# Designing a minibinder for a bacterial DUF4304 protein

A tyrosine, offering both an aromatic face and a hydrogen-bonding hydroxyl, sits on a strand of the target, a bacterial DUF4304 domain-containing protein. The site also includes other aromatic rings, a methionine and several charged side chains. A 66-residue minibinder meets it with two helices.

Target sequence: MMNSEQAMREYELGGGITARLRDVTRHYFGGYFHVRIEVSAEIPLSATPFSGPEEYQAALRLLGGQIHFRRILEKMAVPEGDVTAVRQGLLEAFDANVLPYLSRPDFPGRFMRSEYVKRLKSPARR

Starting binder: DYREERMRRKLEDLKELLERVKRNPGNERAREAFEFMLADLRFMQRRDGPENEEFRRQLEELARAV

Structure prediction before any mutation:
């Protein structure tokens, strides 16, 4: 049984990081649904992808002790009779396109650096 | 940009809904869903979307198609 607090699927990515998929599908309008699967992973900040202690401390100040990977796989305005098939298609797309990316050994470090660089370029994004 | 990519995918979903309406013109619920979604995307684009003349033009084109 699925509720908003429990994952429909979990994937171990290595390094103790777990990706969680959550079905957040909602009725949209007139018997049409917004089919949505939320992909999330919490990634502890580590010093490894940074060039030294000063850069790492700057990253901690900007990002905090952990960062969130979040992506929505979705299709809007799906008639009720198609919801199950569309959800399955989104899960298949996750397996084919997102999971390989998240499973790369260098994913956590690359994600940390990417988020750090984005924060440096756009402080208002806090 | 992920936000821009999400908006583009939503536009494609709206186009698909329009095709469903065209295939079954007597389906009032599909037409109402299309009009609702069109209004929703216009609101999202004004609030959160990039300033993109092509995207705005495509929404206007779809509004005229119904």
């Amino acid at each position: 049984m699925m509720n908003s607090e429990q994952a429909m699927r979990e994937y171990e990515l290595g390094g103790g990081i777990t990706a969680r998929l959550r079905d957040v599908t909602r009725h949209y309008f007139g018997g049409y649904f917004h089919v949505r699967i939320e992909v999330s992973a919490e990634i502890p900040l580590s010093a490894t992808p940074f060039s030294g202690p000063e850069e790492y401390q700057a990253a901690l100040r900007l990002l905090g002790g952990q960062i969130h990977f979040r992506r929505i796989l979705e299709k809007m305005a799906v008639p009720e009779g198609d919801v199950t098939a569309v959800r399955q298609g989104l899960l298949e797309a996750f397996d084919a396109n997102v999971l390989p990316y998240l499973s790369r050994p260098d994913f956590p470090g690359r994600f940390m650096r990417s988020e750090y660089v984005k924060r440096l370029k756009s402080p208002a994004r806090r | 940009d992920y936000r821009e990519e999400r908006m583009r995918r939503k536009l494609e979903d709206l186009k698909e809904l329009l095709e469903r309406v065209k295939r079954n013109p007597g389906n009032e619920r599909a037409r109402e869903a299309f009009e609702f979604m069109l209004a929703d995307l216009r609101f999202m684009q004004r609030r959160d979307g990039p300033e993109n003349e092509e995207f705005r033009r495509q929404l206007e084109e779809l509004a005229r198609a119904v």

Every structure and outcome here is a model's prediction, untested by experiment. Each variant is built on and compared with the reference, the best design so far. Residues belong to the binder unless marked as the target's.

1. Phe36, on the second helix, rests against target Tyr28 and Phe29, while loop residue Asn24 has no lasting contact. Judge the N24D/F36K variant: does binding drop? Prediction: No, it climbs sharply, and this becomes the reference. Lys36 keeps both contacts, and it and Met37 gain backbone hydrogen bonds to target Tyr28. Asp24 stays uninvolved. Lysine's long carbon chain may suit the rings, though neither substitution is tested alone.

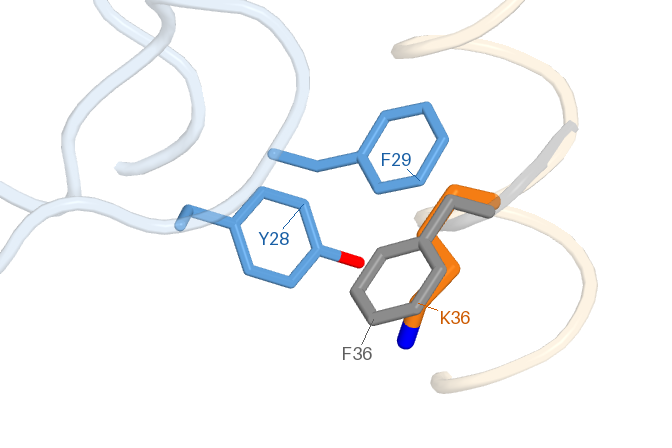
F36K beside target Tyr28 and Phe29, with the old side chain gray, the new one orange and target residues blue. Here and below, any dashes link polar atoms that lie close in one sampled model; the text follows the consensus of the predictions, so the two can differ.

2. On the first helix, Arg9 grazes target Glu74, and Asp13 touches target Lys75 and Met76, hydrogen-bonding to the latter's backbone. Ala30 brushes target Tyr32. How does R9P/D13L/A30V compare with the reference in affinity? Prediction: It falls far short. No reliable bound arrangement emerges. Proline may disrupt the helix, and leucine's side chain cannot supply aspartate's hydrogen bond.

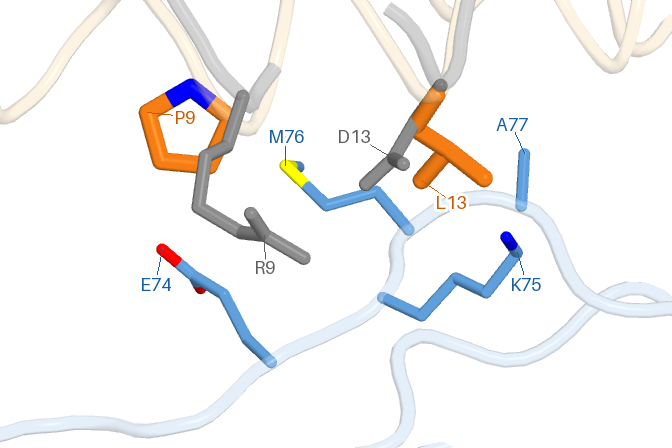
D13L and R9P laid onto the earlier pose, near target Glu74, Lys75 and Met76.

3. Lys10 contacts target Met76, and Glu32 contacts target Phe29. Arg20 touches target Tyr32 and Pro79 and forms a salt bridge with target Asp82. Could K10N/R20N/E32Y give a tighter hold? Prediction: No, a much looser one. Positions 10 and 32 keep their partners, but Asn20 disengages and Asp13 stops packing against target Met76. Losing arginine's reach and charge plausibly contributes.

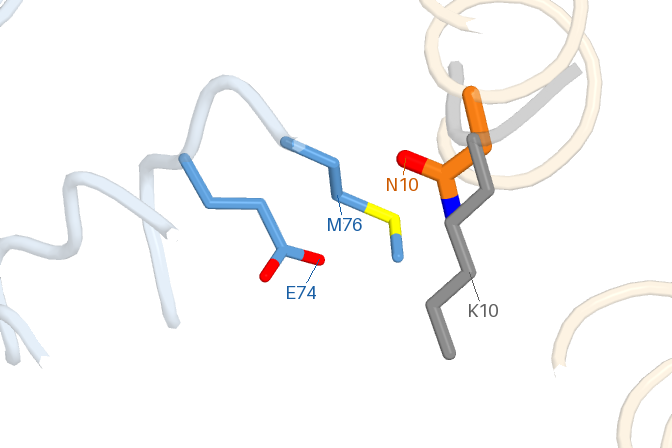
K10N beside target Glu74 and Met76.

4. Lys10 lies against target Met76, and Asp40 hydrogen-bonds to target Tyr28. Is K10R/D40I worth synthesizing for tighter binding? Prediction: No, it probably binds far worse. Arg10 adds a salt bridge to target Glu74, but Ile40 merely grazes target Phe29, and positions 36, 37 and 40 lose their hydrogen bonds to target Tyr28. Those losses seem to outweigh the new charge pair.

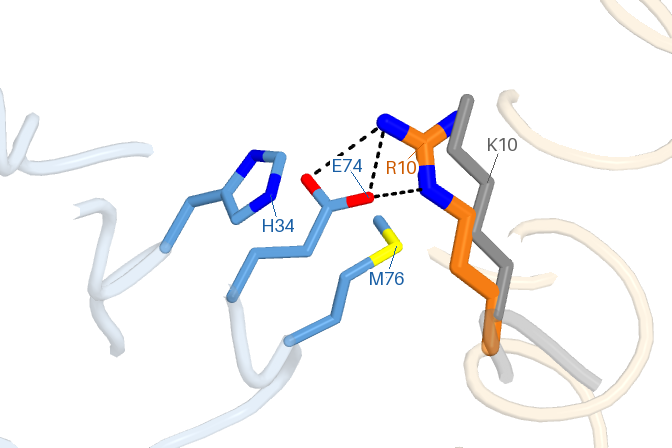
K10R with target His34, Glu74 and Met76.

5. Ala33, on the second helix, touches target Tyr32. Is A33V expected to bind more strongly? Prediction: Yes, it appears to, and it becomes the reference. Val33 reaches target Tyr28, Phe29 and Tyr32, and Arg29 settles against target Gly30. Valine's extra methyl groups probably fill this aromatic patch better, even though Leu17 leaves target Tyr32 and Lys36 loses its backbone hydrogen bond.

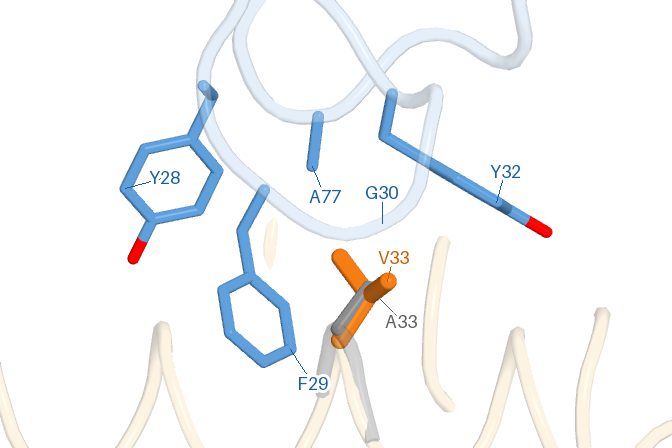
A33V among target Tyr28, Phe29 and Tyr32.

6. Tyr2 leans on target Arg71 and hydrogen-bonds to the backbone of target Ile72. Met37 contacts target Tyr28 and Met76. Judge Y2E/M37F: does binding drop? Prediction: No, it holds about steady, and the reference stays. Glu2 only skims target Arg71, while Phe37 keeps methionine's contacts and adds target Ala77. A loss at one position may cancel a gain at the other.

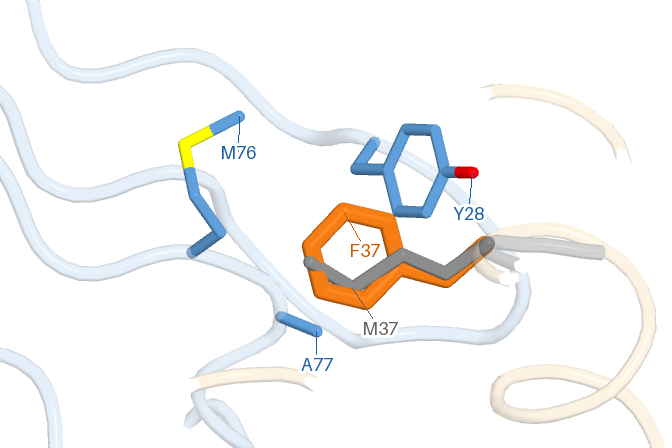
M37F beside target Tyr28, Met76 and Ala77.

7. Arg6 touches target Ile72 and pairs with target Glu74, despite the nearby positive charge of target Arg36. Val33 occupies the aromatic patch. How does R6Y/V33M compare with the reference? Prediction: It falls far short. The model cannot place the binder with confidence. Tyrosine cannot form the salt bridge, and methionine may crowd the patch, but their effects cannot be separated.

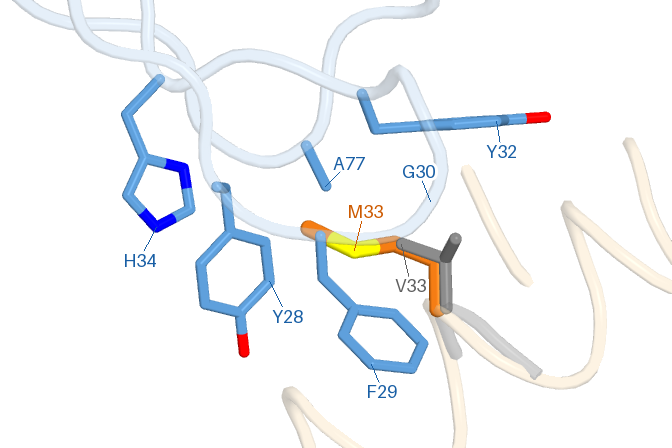
V33M laid onto the earlier pose, near target Tyr28, Phe29 and Tyr32.

8. Asp13 bonds to the backbone of target Met76, Glu16 pairs with target Lys75, and Val33 meets the target's rings. Could D13A/E16Q/V33I tighten the hold? Prediction: No, it loosens greatly. No dependable complex is found. Removing both negative charges beside target Lys75 could be responsible, as could isoleucine's added bulk.

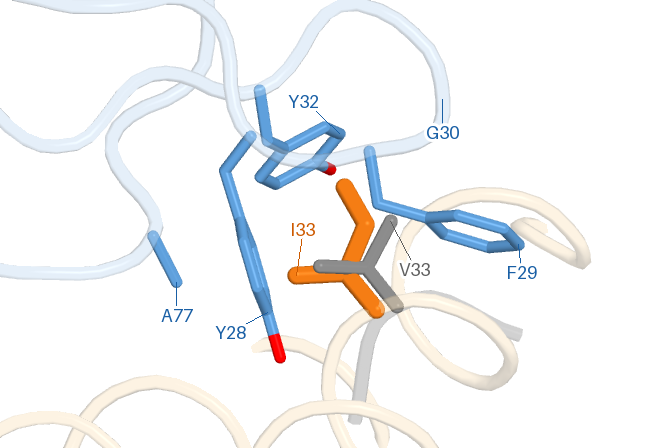
V33I laid onto the earlier pose, near target Tyr28, Phe29 and Tyr32.

9. Arg6 pairs with target Glu74, Arg29 touches target Gly30 and bonds to its backbone, and Glu32 grazes target Phe29. Is R6L/R29L/E32V worth making for tighter binding? Prediction: No, it probably binds worse. Leu29 meets target Tyr32 and Val32 meets target Phe29, but Leu6 loses contact and Tyr2 loses its hydrogen bond. The new hydrophobic contacts apparently fail to repay the polar ones.

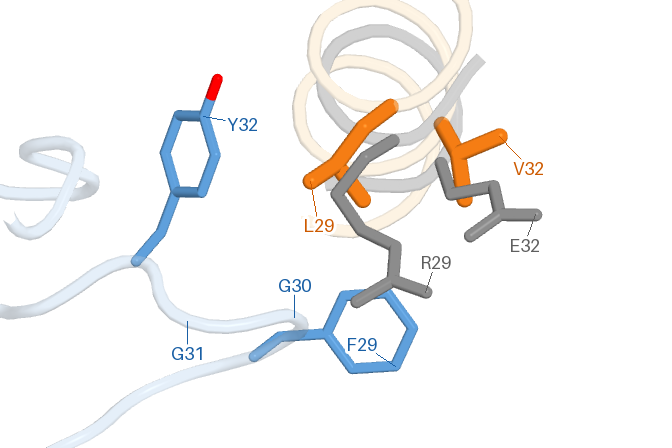
R29L and E32V near target Phe29, Gly30 and Tyr32.

10. Leu18 has no lasting target contact, Glu32 brushes target Phe29, and Met37 lies against target Tyr28 and Met76. Is L18A/E32D/M37F expected to bind more strongly? Prediction: Yes, it appears to, and all three substitutions carry forward. Phe37 again adds target Ala77, and Lys36 regains its backbone bond to target Tyr28. Ala18 and Asp32 gain no contacts, so fuller packing by the ring is a plausible, though unisolated, cause.

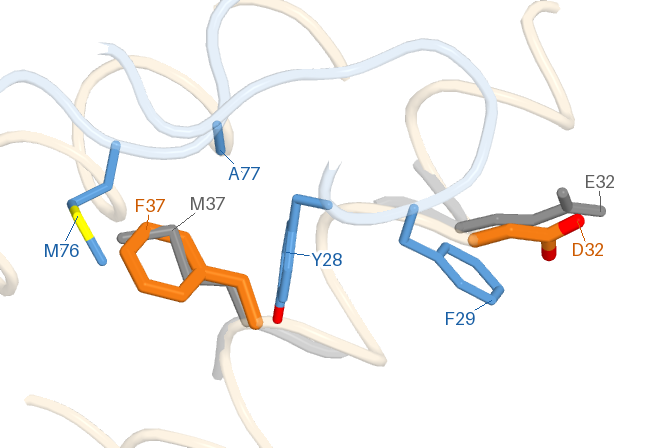
M37F and E32D with target Tyr28, Phe29, Met76 and Ala77.

11. Arg9 now has no persistent partner, while Val33 nestles against target Tyr28, Phe29 and Tyr32. Judge R9E/V33L: does binding drop? Prediction: Yes, it drops steeply. The binder's placement becomes uncertain. Leucine may fit the patch poorly, or Glu9 may be repelled by target Glu74.

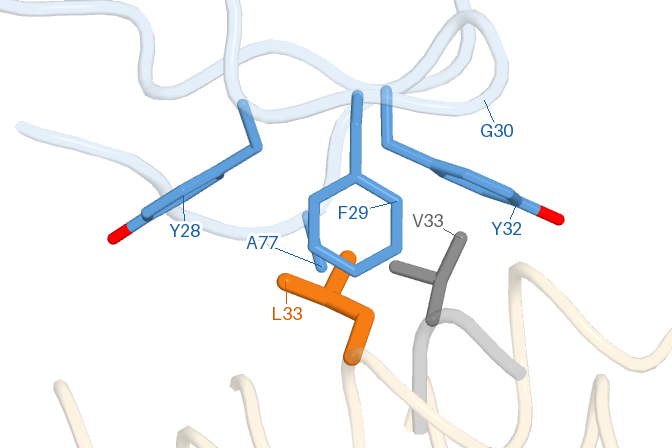
V33L with target Tyr28, Phe29 and Tyr32.

12. Arg29, on the second helix, rests on Gly30 in a target loop. How does R29V compare with the reference in affinity? Prediction: It matches closely, and is not adopted. Val29 keeps the same contact, suggesting that arginine's length and charge matter little here.

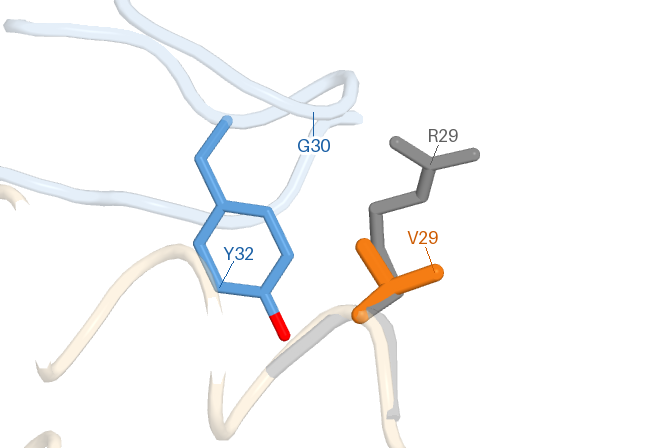
R29V beside target Gly30 and Tyr32.

13. Tyr2 still contacts target Arg71 and the backbone of target Ile72. Could Y2E alone give a tighter hold? Prediction: No, a looser hold. Glu2 finds no stable partner, and Arg6 loses target Ile72 and Glu74. The tyrosine probably anchors this end of the helix, which fits the idea that Phe37 offsets its loss in variant 6.

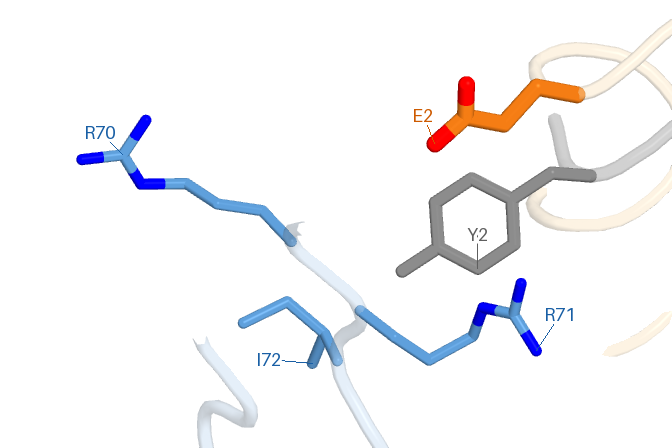
Y2E near target Arg70, Arg71 and Ile72.

14. Arg29 touches target Gly30, and Val33 sits among the target's rings. Is R29H/V33M worth synthesizing for tighter binding? Prediction: No, it probably binds far worse. His29 bonds to the backbone of target Gly30, and Met33 still meets the rings, but Lys36 and Phe37 lose their backbone bonds to target Tyr28. The longer methionine may nudge the second helix out of position.

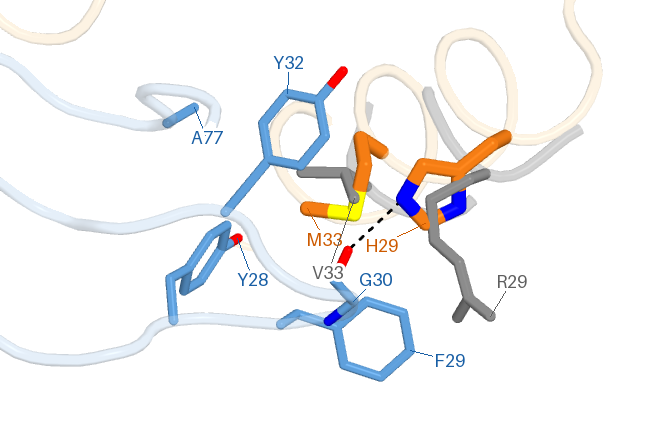
V33M and R29H with target Tyr28, Phe29, Gly30 and Tyr32.

15. Tyr2, Asp13 and Asp40 hydrogen-bond to target Ile72, Met76 and Tyr28, respectively. Is Y2N/D13F/D40N expected to bind more strongly? Prediction: No, it appears to bind far more weakly. No trustworthy docking results. Phenylalanine cannot replace aspartate's hydrogen bond, and disturbing anchors on both helices probably compounds the loss.

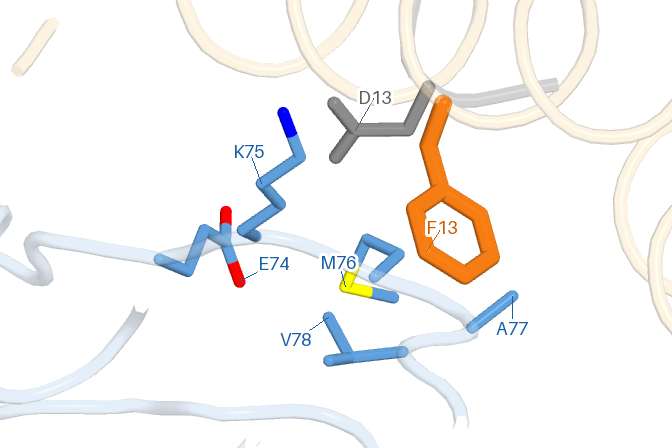
D13F laid onto the earlier pose, near target Lys75, Met76 and Ala77.

16. Lys10 contacts target Met76, Glu16 pairs with target Lys75, and Val33 fills the aromatic patch. Judge K10L/E16D/V33M: does binding drop? Prediction: Yes, it drops heavily. All three positions keep their partners, and Met33 adds target Ala77, yet Lys36 and Phe37 again lose their backbone bonds to target Tyr28. The repetition points toward methionine's bulk without proving it.

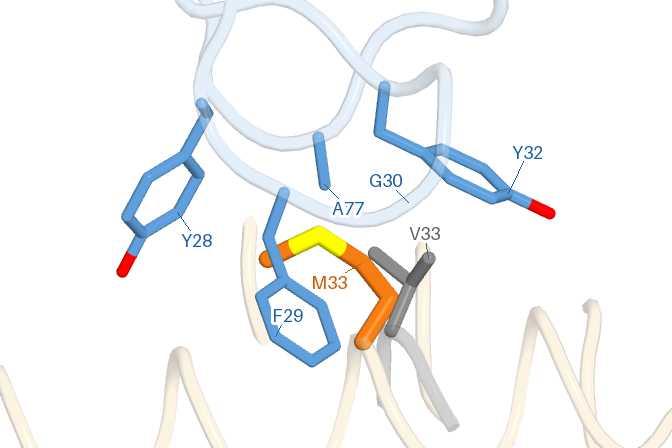
V33M among target Tyr28, Phe29, Tyr32 and Ala77.

The best design overall is variant 10, which carries L18A/N24D/E32D/A33V/F36K/M37F and is predicted to bind far better than the start.

Final binder: DYREERMRRKLEDLKELAERVKRDPGNERARDVFEKFLADLRFMQRRDGPENEEFRRQLEELARAV

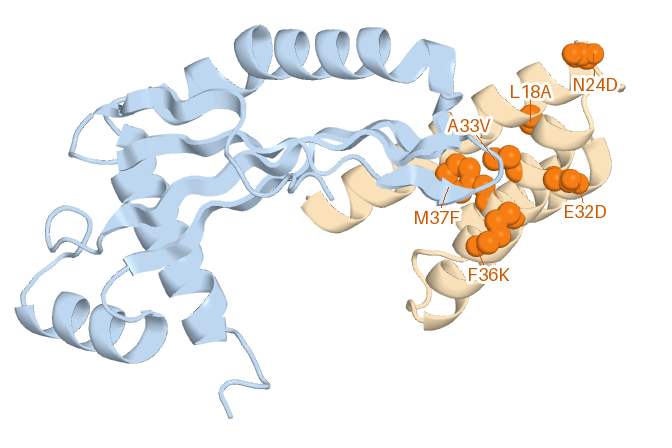
The final complex, with the target pale blue, the binder pale orange and side chains that differ from the start as orange spheres.

On the second helix, the predictions favor a close fit around target Tyr28, Phe29 and Tyr32: compact valine at 33, lysine at 36, a hydrophobic ring at 37 and hydrogen-bonding aspartate at 40. Position 29 accepts arginine or valine. On the first helix, they favor aromatic Tyr2 and acidic Asp13 bonding to the target's backbone, Lys10 against target Met76, and charged Arg6, Glu16 and Arg20 pairing with target Glu74, Lys75 and Asp82.

They argue against anything larger than valine at 33, nonpolar side chains at 13 or 40, and proline within the first helix, although each appears only alongside other substitutions. Extra packing looks most promising when target Tyr28 stays hydrogen-bonded to positions 37 and 40.